The binder covers a surface of the Bartonella DUF6998 domain-containing protein that is made largely of loops, with short stretches of strand and helix. Acidic and basic side chains lie among the aromatic ones here, and a helical tryptophan offers a broad face to pack against. The binder is a 125-residue nanobody that meets this surface with its CDR1 and CDR3 loops.

Target sequence: MASSPTILKQSIAELLAICDKLREAYPARSFALDGVLLGDIGKTLAEADYFLKILSPKQQQHNAVSTHPDNHGAKIELRVTMQDSIFYMGVTEERVPDYYLGLKIKHNGDLEEIYNGPGWLINEYFGFKNKQIKTTSRTLDIKRLKQLNKDPRANLKIRKRP

Starting nanobody: QVQLVESGGGSVQAGGSLRLSCVASGDTSYTRVLGWFRQAPGKEREGVAALRRSDGNTYYADSVKGRFTVSLDNAKNTVYLQMNSLKPEDTALYYCAARNLSGDVYGRSKFYLYWGQGTQVTVSA

Predicted starting complex, target first:
Amino acid sequence: MASSPTILKQSIAELLAICDKLREAYPARSFALDGVLLGDIGKTLAEADYFLKILSPKQQQHNAVSTHPDNHGAKIELRVTMQDSIFYMGVTEERVPDYYLGLKIKHNGDLEEIYNGPGWLINEYFGFKNKQIKTTSRTLDIKRLKQLNKDPRANLKIRKRP
Amino acid sequence: QVQLVESGGGSVQAGGSLRLSCVASGDTSYTRVLGWFRQAPGKEREGVAALRRSDGNTYYADSVKGRFTVSLDNAKNTVYLQMNSLKPEDTALYYCAARNLSGDVYGRSKFYLYWGQGTQVTVSA
Repeated sequence: MASSPTILKQSIAELLAICDKLREAYPARSFALDGVLLGDIGKTLAEADYFLKILSPKQQQHNAVSTHPDNHGAKIELRVTMQDSIFYMGVTEERVPDYYLGLKIKHNGDLEEIYNGPGWLINEYFGFKNKQIKTTSRTLDIKRLKQLNKDPRANLKIRKRP
Repeated sequence: QVQLVESGGGSVQAGGSLRLSCVASGDTSYTRVLGWFRQAPGKEREGVAALRRSDGNTYYADSVKGRFTVSLDNAKNTVYLQMNSLKPEDTALYYCAARNLSGDVYGRSKFYLYWGQGTQVTVSA
């Protein structure tokens, strides 16, 4: 049987082909690969590639924790996207994760790091800590997050598996 | 943007006690762990004790367990290190440090973002 990464990459290609067929048949709608399914694909790929464990979705403000011996138990918000923007739930000081791992899933199933670093740096950069916040989330521009990922204060990252 | 200022160092005889203080100021809203490190001449900096703010969970190096106590006064933004039964091998420059990560591994200095200047502790035989 094929390993988890091989099955996932092949499955992404098949799902995108189905989305393309639907767009051809019904061109008024996007049929984007998104939502819970894309989230589950991204979580599975991330658990394979990084020292983290996905948490049960129940009653958690963060969806993963570090399993690396150096920073075990650090709180991680993991998000994935195929779009030019990505979800962020850590907007308030109470919800800010220790780490945010934002990943873009490419059409060939490869992962691209949008941002791997501390959550507090996101909140500082986007100015969230000094605003009255009515919602618990934002959609952030991935181009800006990629630029922030180059900041030296983001250099301590969630570790990749060998 | 977090400033840490230690005080309380000095010289004592073996068996004595000292209490170190570290006042945190600036933007402490993301600070999750406050801790103490020490460095003796010619040795690597080592973690001594730490306290996680969210639940009061504490860490102590094996060499200081039972002798040292870390505590936090949230109202004063001050972390303390009570050092009892001091030994000559406790002689070192003691640093206060702050970390924005809440994980349960405390002794790795590379994860501490903010550091004080240090306060000297000298224990004579």

All structures and binding effects here are computed, and none of these binders has been made or tested. Numbering runs sequentially along each chain, not by an antibody scheme.

In CDR1, the binder's Asp27 pairs with the target's Lys129, while Ser29, Tyr30 and Arg32 gather around the target's Glu93. CDR3 runs from the target's Trp120, past Asp98, to the loop carrying Asp70, Asn71 and His72. Each mutant makes one swap in the parent, meaning the best design so far, and is compared with it.

## Y30F in CDR1

The Y30F mutant is predicted to bind far more loosely than the parent. The binder's Tyr30 lies against the target's Glu93, Val96, Trp120 and Lys129, and with phenylalanine there the model cannot place the nanobody reliably. Only a hydroxyl has gone, which suggests that this partly charged site prefers a side chain with a polar tip.

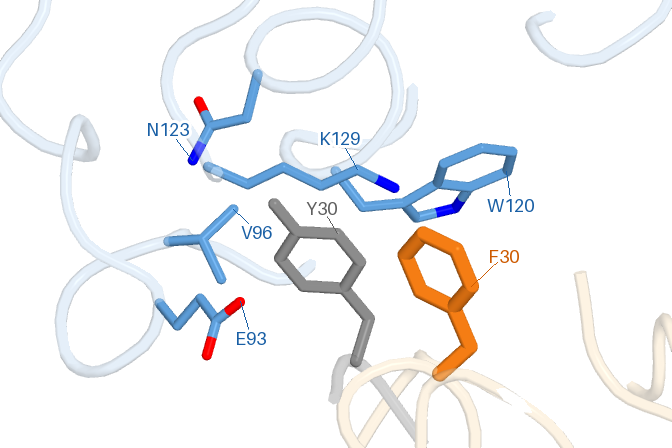
Y30F laid onto the parent's pose near target Glu93, Val96, Trp120 and Lys129, with the old side chain gray, the new one orange and target residues blue. Each close-up shows one of several predicted models, with close polar atoms joined by dashes; the text counts only contacts that most of the models share.

## K110V in CDR3

For K110V, the computed interface is far worse than the parent's. The binder's Lys110 forms a salt bridge with the target's Asp70, although it also sits near the like charge of the target's Arg159. Valine removes both the attraction and the repulsion, and no dependable binding mode remains. The salt bridge is probably worth more than the repulsion costs.

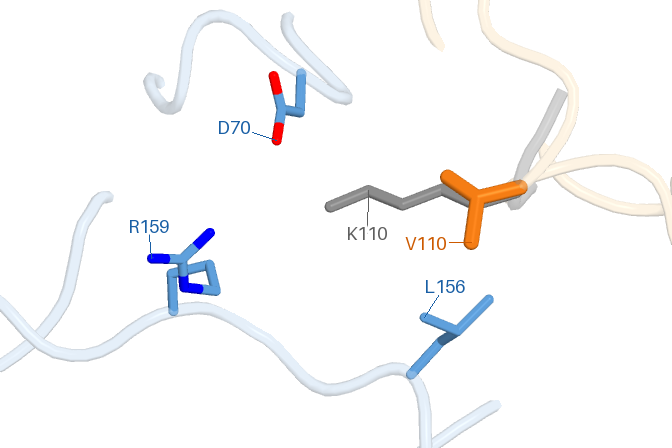
K110V laid onto the parent's pose, with target Asp70, Leu156 and Arg159.

## G103K in CDR3

The G103K mutant's predicted affinity sinks far below the parent's. The binder's Gly103 only grazes the target's His72, Gly73, Ala74 and Asp98, and the lysine version does not settle into a clear complex. A long, flexible, charged side chain may be hard to accommodate so close to the target's backbone, even with an aspartate nearby.

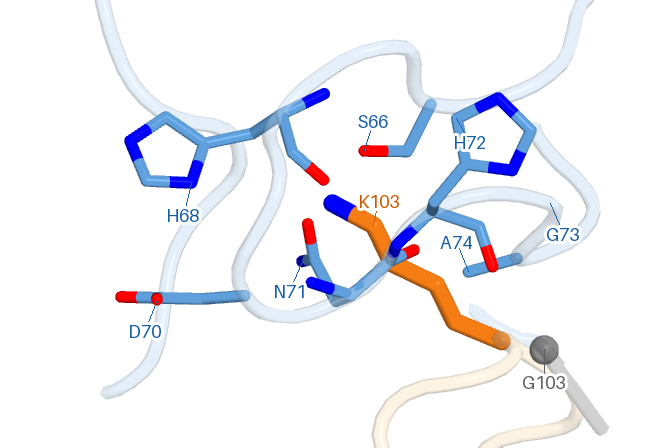
G103K laid onto the parent's pose, with target Asp70, Asn71, His72, Gly73 and Ala74.

## L113E in CDR3

L113E severely undermines the modelled interaction. The binder's Leu113 rests on the target's Trp120, whereas the glutamate mutant has no trustworthy placement. The likely reason is that a carboxylate is a poor replacement for nonpolar bulk against an indole ring.

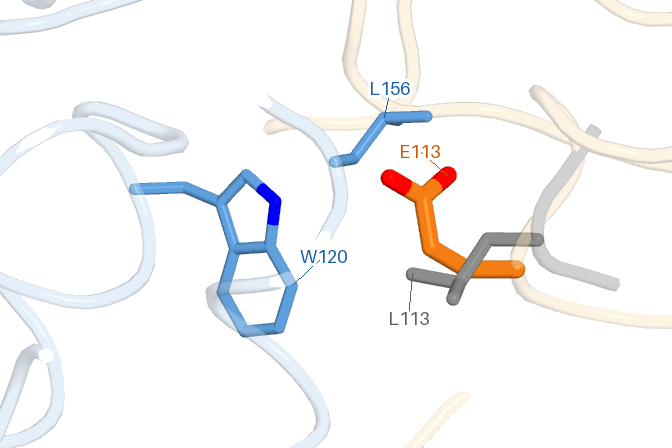
L113E with target Trp120 and Leu156.

## R108K in CDR3

The predicted effect of R108K on binding is favorable. The binder's Arg108 packs against the target's Asp70 and forms a salt bridge with it, and Lys108 does the same. The contacts therefore do not explain the gain, though the swap does keep a positive charge beside the carboxylate. Lys108 is carried forward in the new parent.

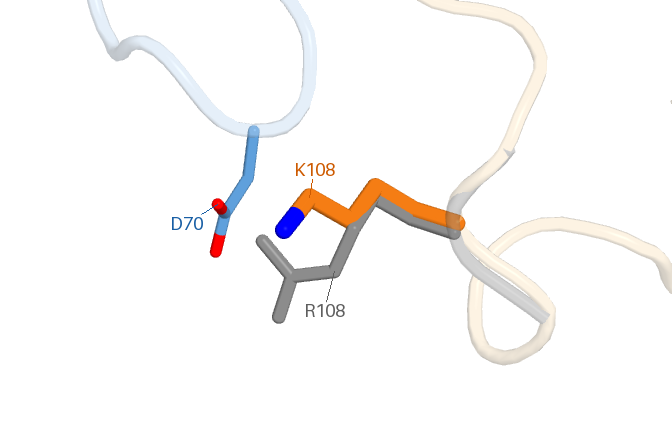
R108K with target Asp70.

## D104H in CDR3

With D104H, the nanobody is expected to be a far looser binder than the parent. The binder's Asp104 hydrogen-bonds to the target's His72, both backbone to backbone and through a side-chain interaction. With histidine, the docking becomes uncertain. A bulkier ring without the negative charge may pair poorly with His72 or disturb this turn of CDR3.

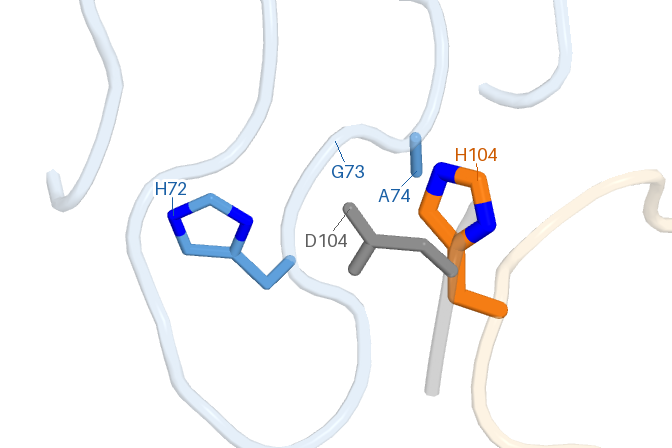
D104H with target His72, Gly73 and Ala74.

## N100P in CDR3

The interface computed for N100P is much poorer than the parent's. The binder's Asn100 lies against the target's Trp120, and the proline mutant yields no convincing complex. Proline removes the polar amide and restricts the backbone, and either change could reshape the beginning of CDR3.

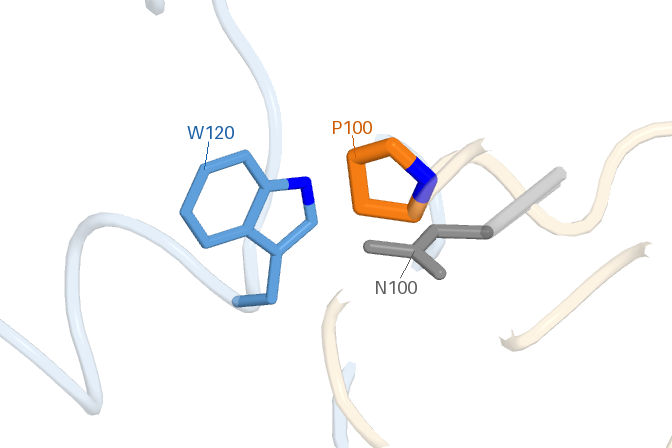
N100P with target Trp120.

## L113T in CDR3

Predicted affinity for L113T falls far below the parent's. Where the binder's Leu113 reaches the target's Trp120, the shorter, more polar threonine keeps no lasting contact with the target. Taken with the glutamate result, this suggests that the position needs both the reach and the nonpolar surface of leucine.

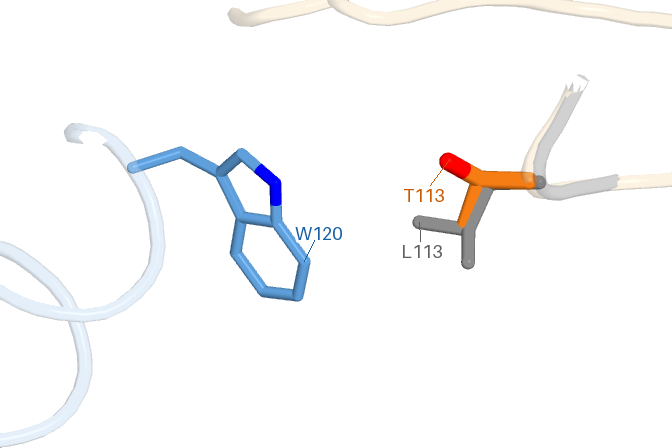
L113T with target Trp120.

## Y30L in CDR1

Y30L greatly weakens the predicted interaction. Tyrosine's packing against the target's Glu93, Val96, Trp120 and Lys129 gives way to a complex that cannot be modelled with confidence. Leucine lacks both the ring and the hydroxyl. As with phenylalanine, a purely hydrophobic side chain seems insufficient here.

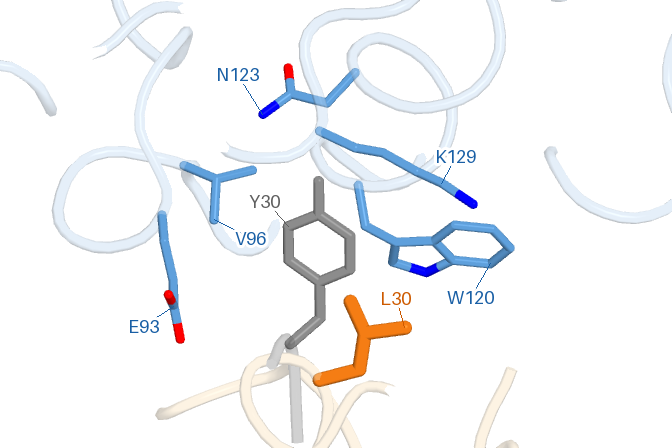
Y30L with target Glu93, Val96, Trp120 and Lys129.

## G103F in CDR3

G103F comes out as favorable for predicted binding. The binder's glycine made only glancing contact, whereas Phe103 packs against the target's Asn71 and Ala74. There are losses elsewhere: the binder's Leu101 leaves the target's Tyr99, and the binder's Asp104 gives up its hydrogen bonds to the target's His72.

The flat ring apparently fits this surface well enough to outweigh those losses, in a way that lysine does not. The parent now carries both Phe103 and Lys108.

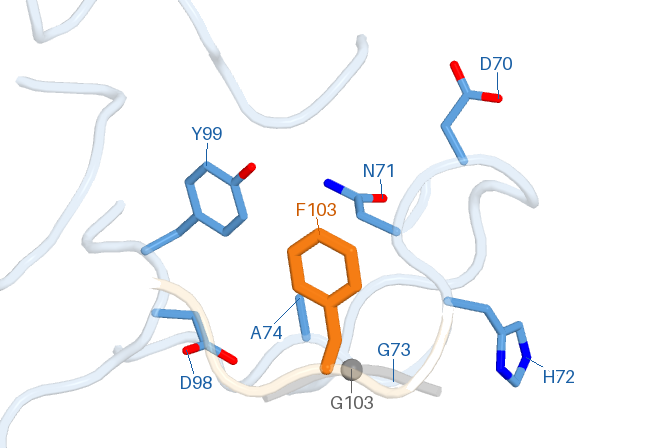
G103F with target Asn71, His72, Ala74, Asp98 and Tyr99.

## S102H in CDR3

The S102H mutant is modelled as a looser binder than the parent. The binder's Ser102 hydrogen-bonds to the target's Asp98 through both its backbone and its hydroxyl, and histidine keeps only the backbone bond. The binder's Phe111 gains packing on the target's Leu156, but this evidently does not compensate. A small hydroxyl seems better placed than an imidazole to meet this carboxylate.

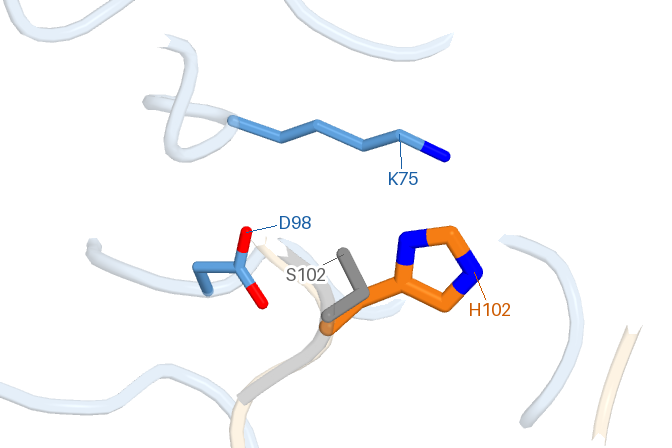
S102H with target Lys75 and Asp98.

## F111N in CDR3

For F111N, the predicted interface is worse than the parent's. The binder's Phe111 packs on the target's Asp70 and Asn71, and asparagine trades that packing for a hydrogen bond to the Asp70 backbone. Elsewhere, the binder's Val105 gains contact with the target's Asn71, while the binder's Tyr30 loses the target's Val96. Covering this polar loop with a ring appears more valuable than the new hydrogen bond.

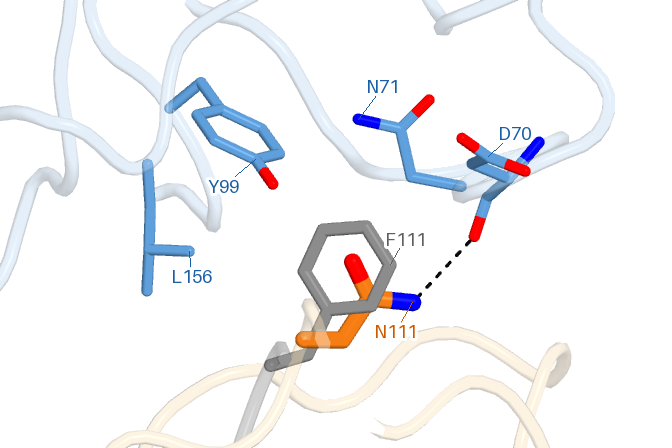
F111N with target Asp70, Asn71, Tyr99 and Leu156.

## F103I in CDR3

The F103I mutant's computed affinity drops far below the parent's. The binder's Phe103 lies on the target's Asn71 and Ala74, but with isoleucine no reliable arrangement emerges. Hydrophobicity alone seems not to be enough, and a side chain that branches next to the backbone may fit poorly where glycine and a flat ring both fit.

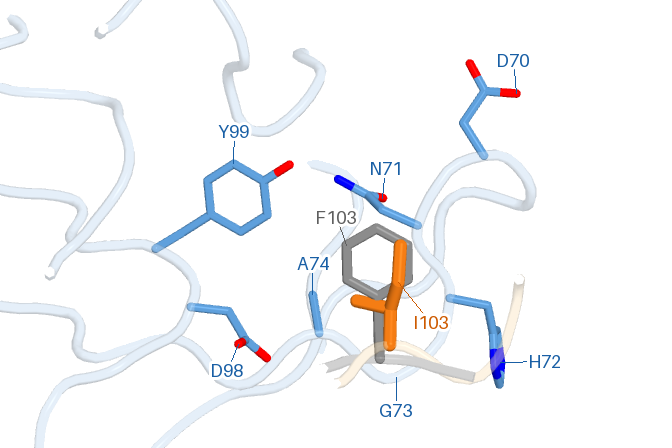
F103I with target Asn71, His72, Ala74 and Asp98.

## N100I in CDR3

In the model, N100I badly undermines the interaction. The binder's Asn100 packs on the target's Trp120, yet the more hydrophobic isoleucine leaves the nanobody without a well-defined position. That contact alone does not explain the result. Since proline also fares badly, the asparagine may help maintain the loop's shape as well as touching the target.

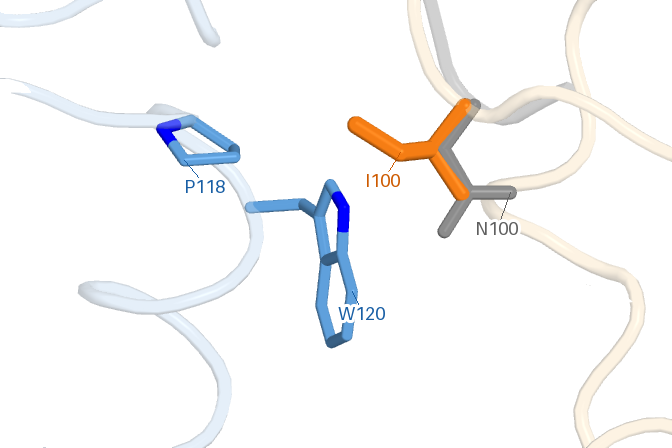
N100I with target Pro118 and Trp120.

## Y30R in CDR1

The prediction for Y30R is unfavorable. The binder's Arg30 keeps tyrosine's contact with the target's Trp120 and adds a salt bridge to the target's Glu124. However, it no longer packs on the target's Glu93, Val96 or Lys129, and it brings a like charge close to Lys129. The binder's Arg32 exchanges its hydrogen bond to the Glu93 backbone for a salt bridge with that residue, and the binder's Val105 picks up the target's Asn71.

Arginine retains a defined complex, unlike phenylalanine and leucine in their earlier parents. This fits a preference for a polar tip, with tyrosine probably doing best because it adds broad packing without a charge.

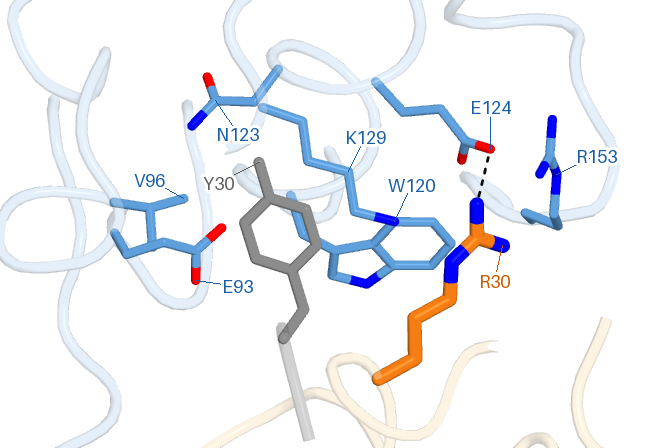
Y30R with target Glu93, Val96, Trp120, Glu124 and Lys129.

## F103L in CDR3

F103L gives a far looser predicted binder than the parent. The binder's Phe103 packing on the target's Asn71 and Ala74 is replaced by an unresolved binding mode. Leucine branches farther from the backbone than isoleucine does, so branching next to the backbone cannot be the whole explanation. Across the residues tried, the site appears to prefer a flat aromatic ring, tolerate glycine and disfavor aliphatic or charged chains.

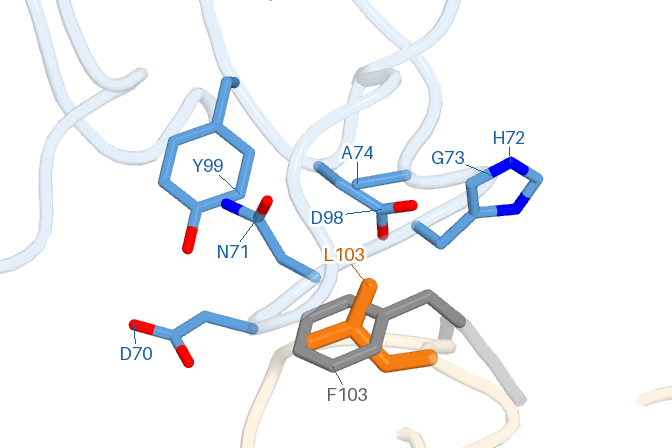
F103L with target Asn71, His72, Ala74 and Asp98.

## What the target wants

The best design overall combines R108K and G103F. It is predicted to bind far better than the starting nanobody, and its interface is modelled with confidence.

Final nanobody: QVQLVESGGGSVQAGGSLRLSCVASGDTSYTRVLGWFRQAPGKEREGVAALRRSDGNTYYADSVKGRFTVSLDNAKNTVYLQMNSLKPEDTALYYCAARNLSFDVYGKSKFYLYWGQGTQVTVSA

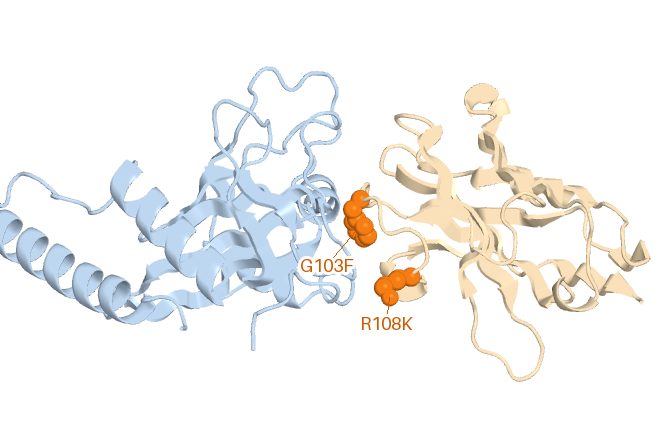
The whole final complex, with the target pale blue, the binder pale orange and the side chains changed by G103F and R108K as orange spheres.

Around the target's Asp70 and Asn71, the predictions favor positive charge together with aromatic cover. The binder's Lys108 and Lys110 form salt bridges with Asp70, Phe111 lies over Asp70 and Asn71, and Phe103 covers Asn71 and Ala74. At the target's Asp98, they favor the small hydroxyl of the binder's Ser102.

Around the target's Trp120, they favor Tyr30 with its polar-tipped ring, Asn100 with its compact amide and Leu113 with its nonpolar reach. The binder's Asp27, Arg32, Leu101 and Val105 also touch the target but are not varied, so their preferences are unknown. Aspartate is favored over histidine at binder position 104, although that comparison precedes the loss of its bonds to the target's His72.

The predictions argue against purely hydrophobic replacements at binder positions 30 and 100, aliphatic chains or lysine at 103, removing the charge at 110, and short polar or acidic residues at 113. They also argue against giving up broad packing at 30 or 111 for a new salt bridge or hydrogen bond.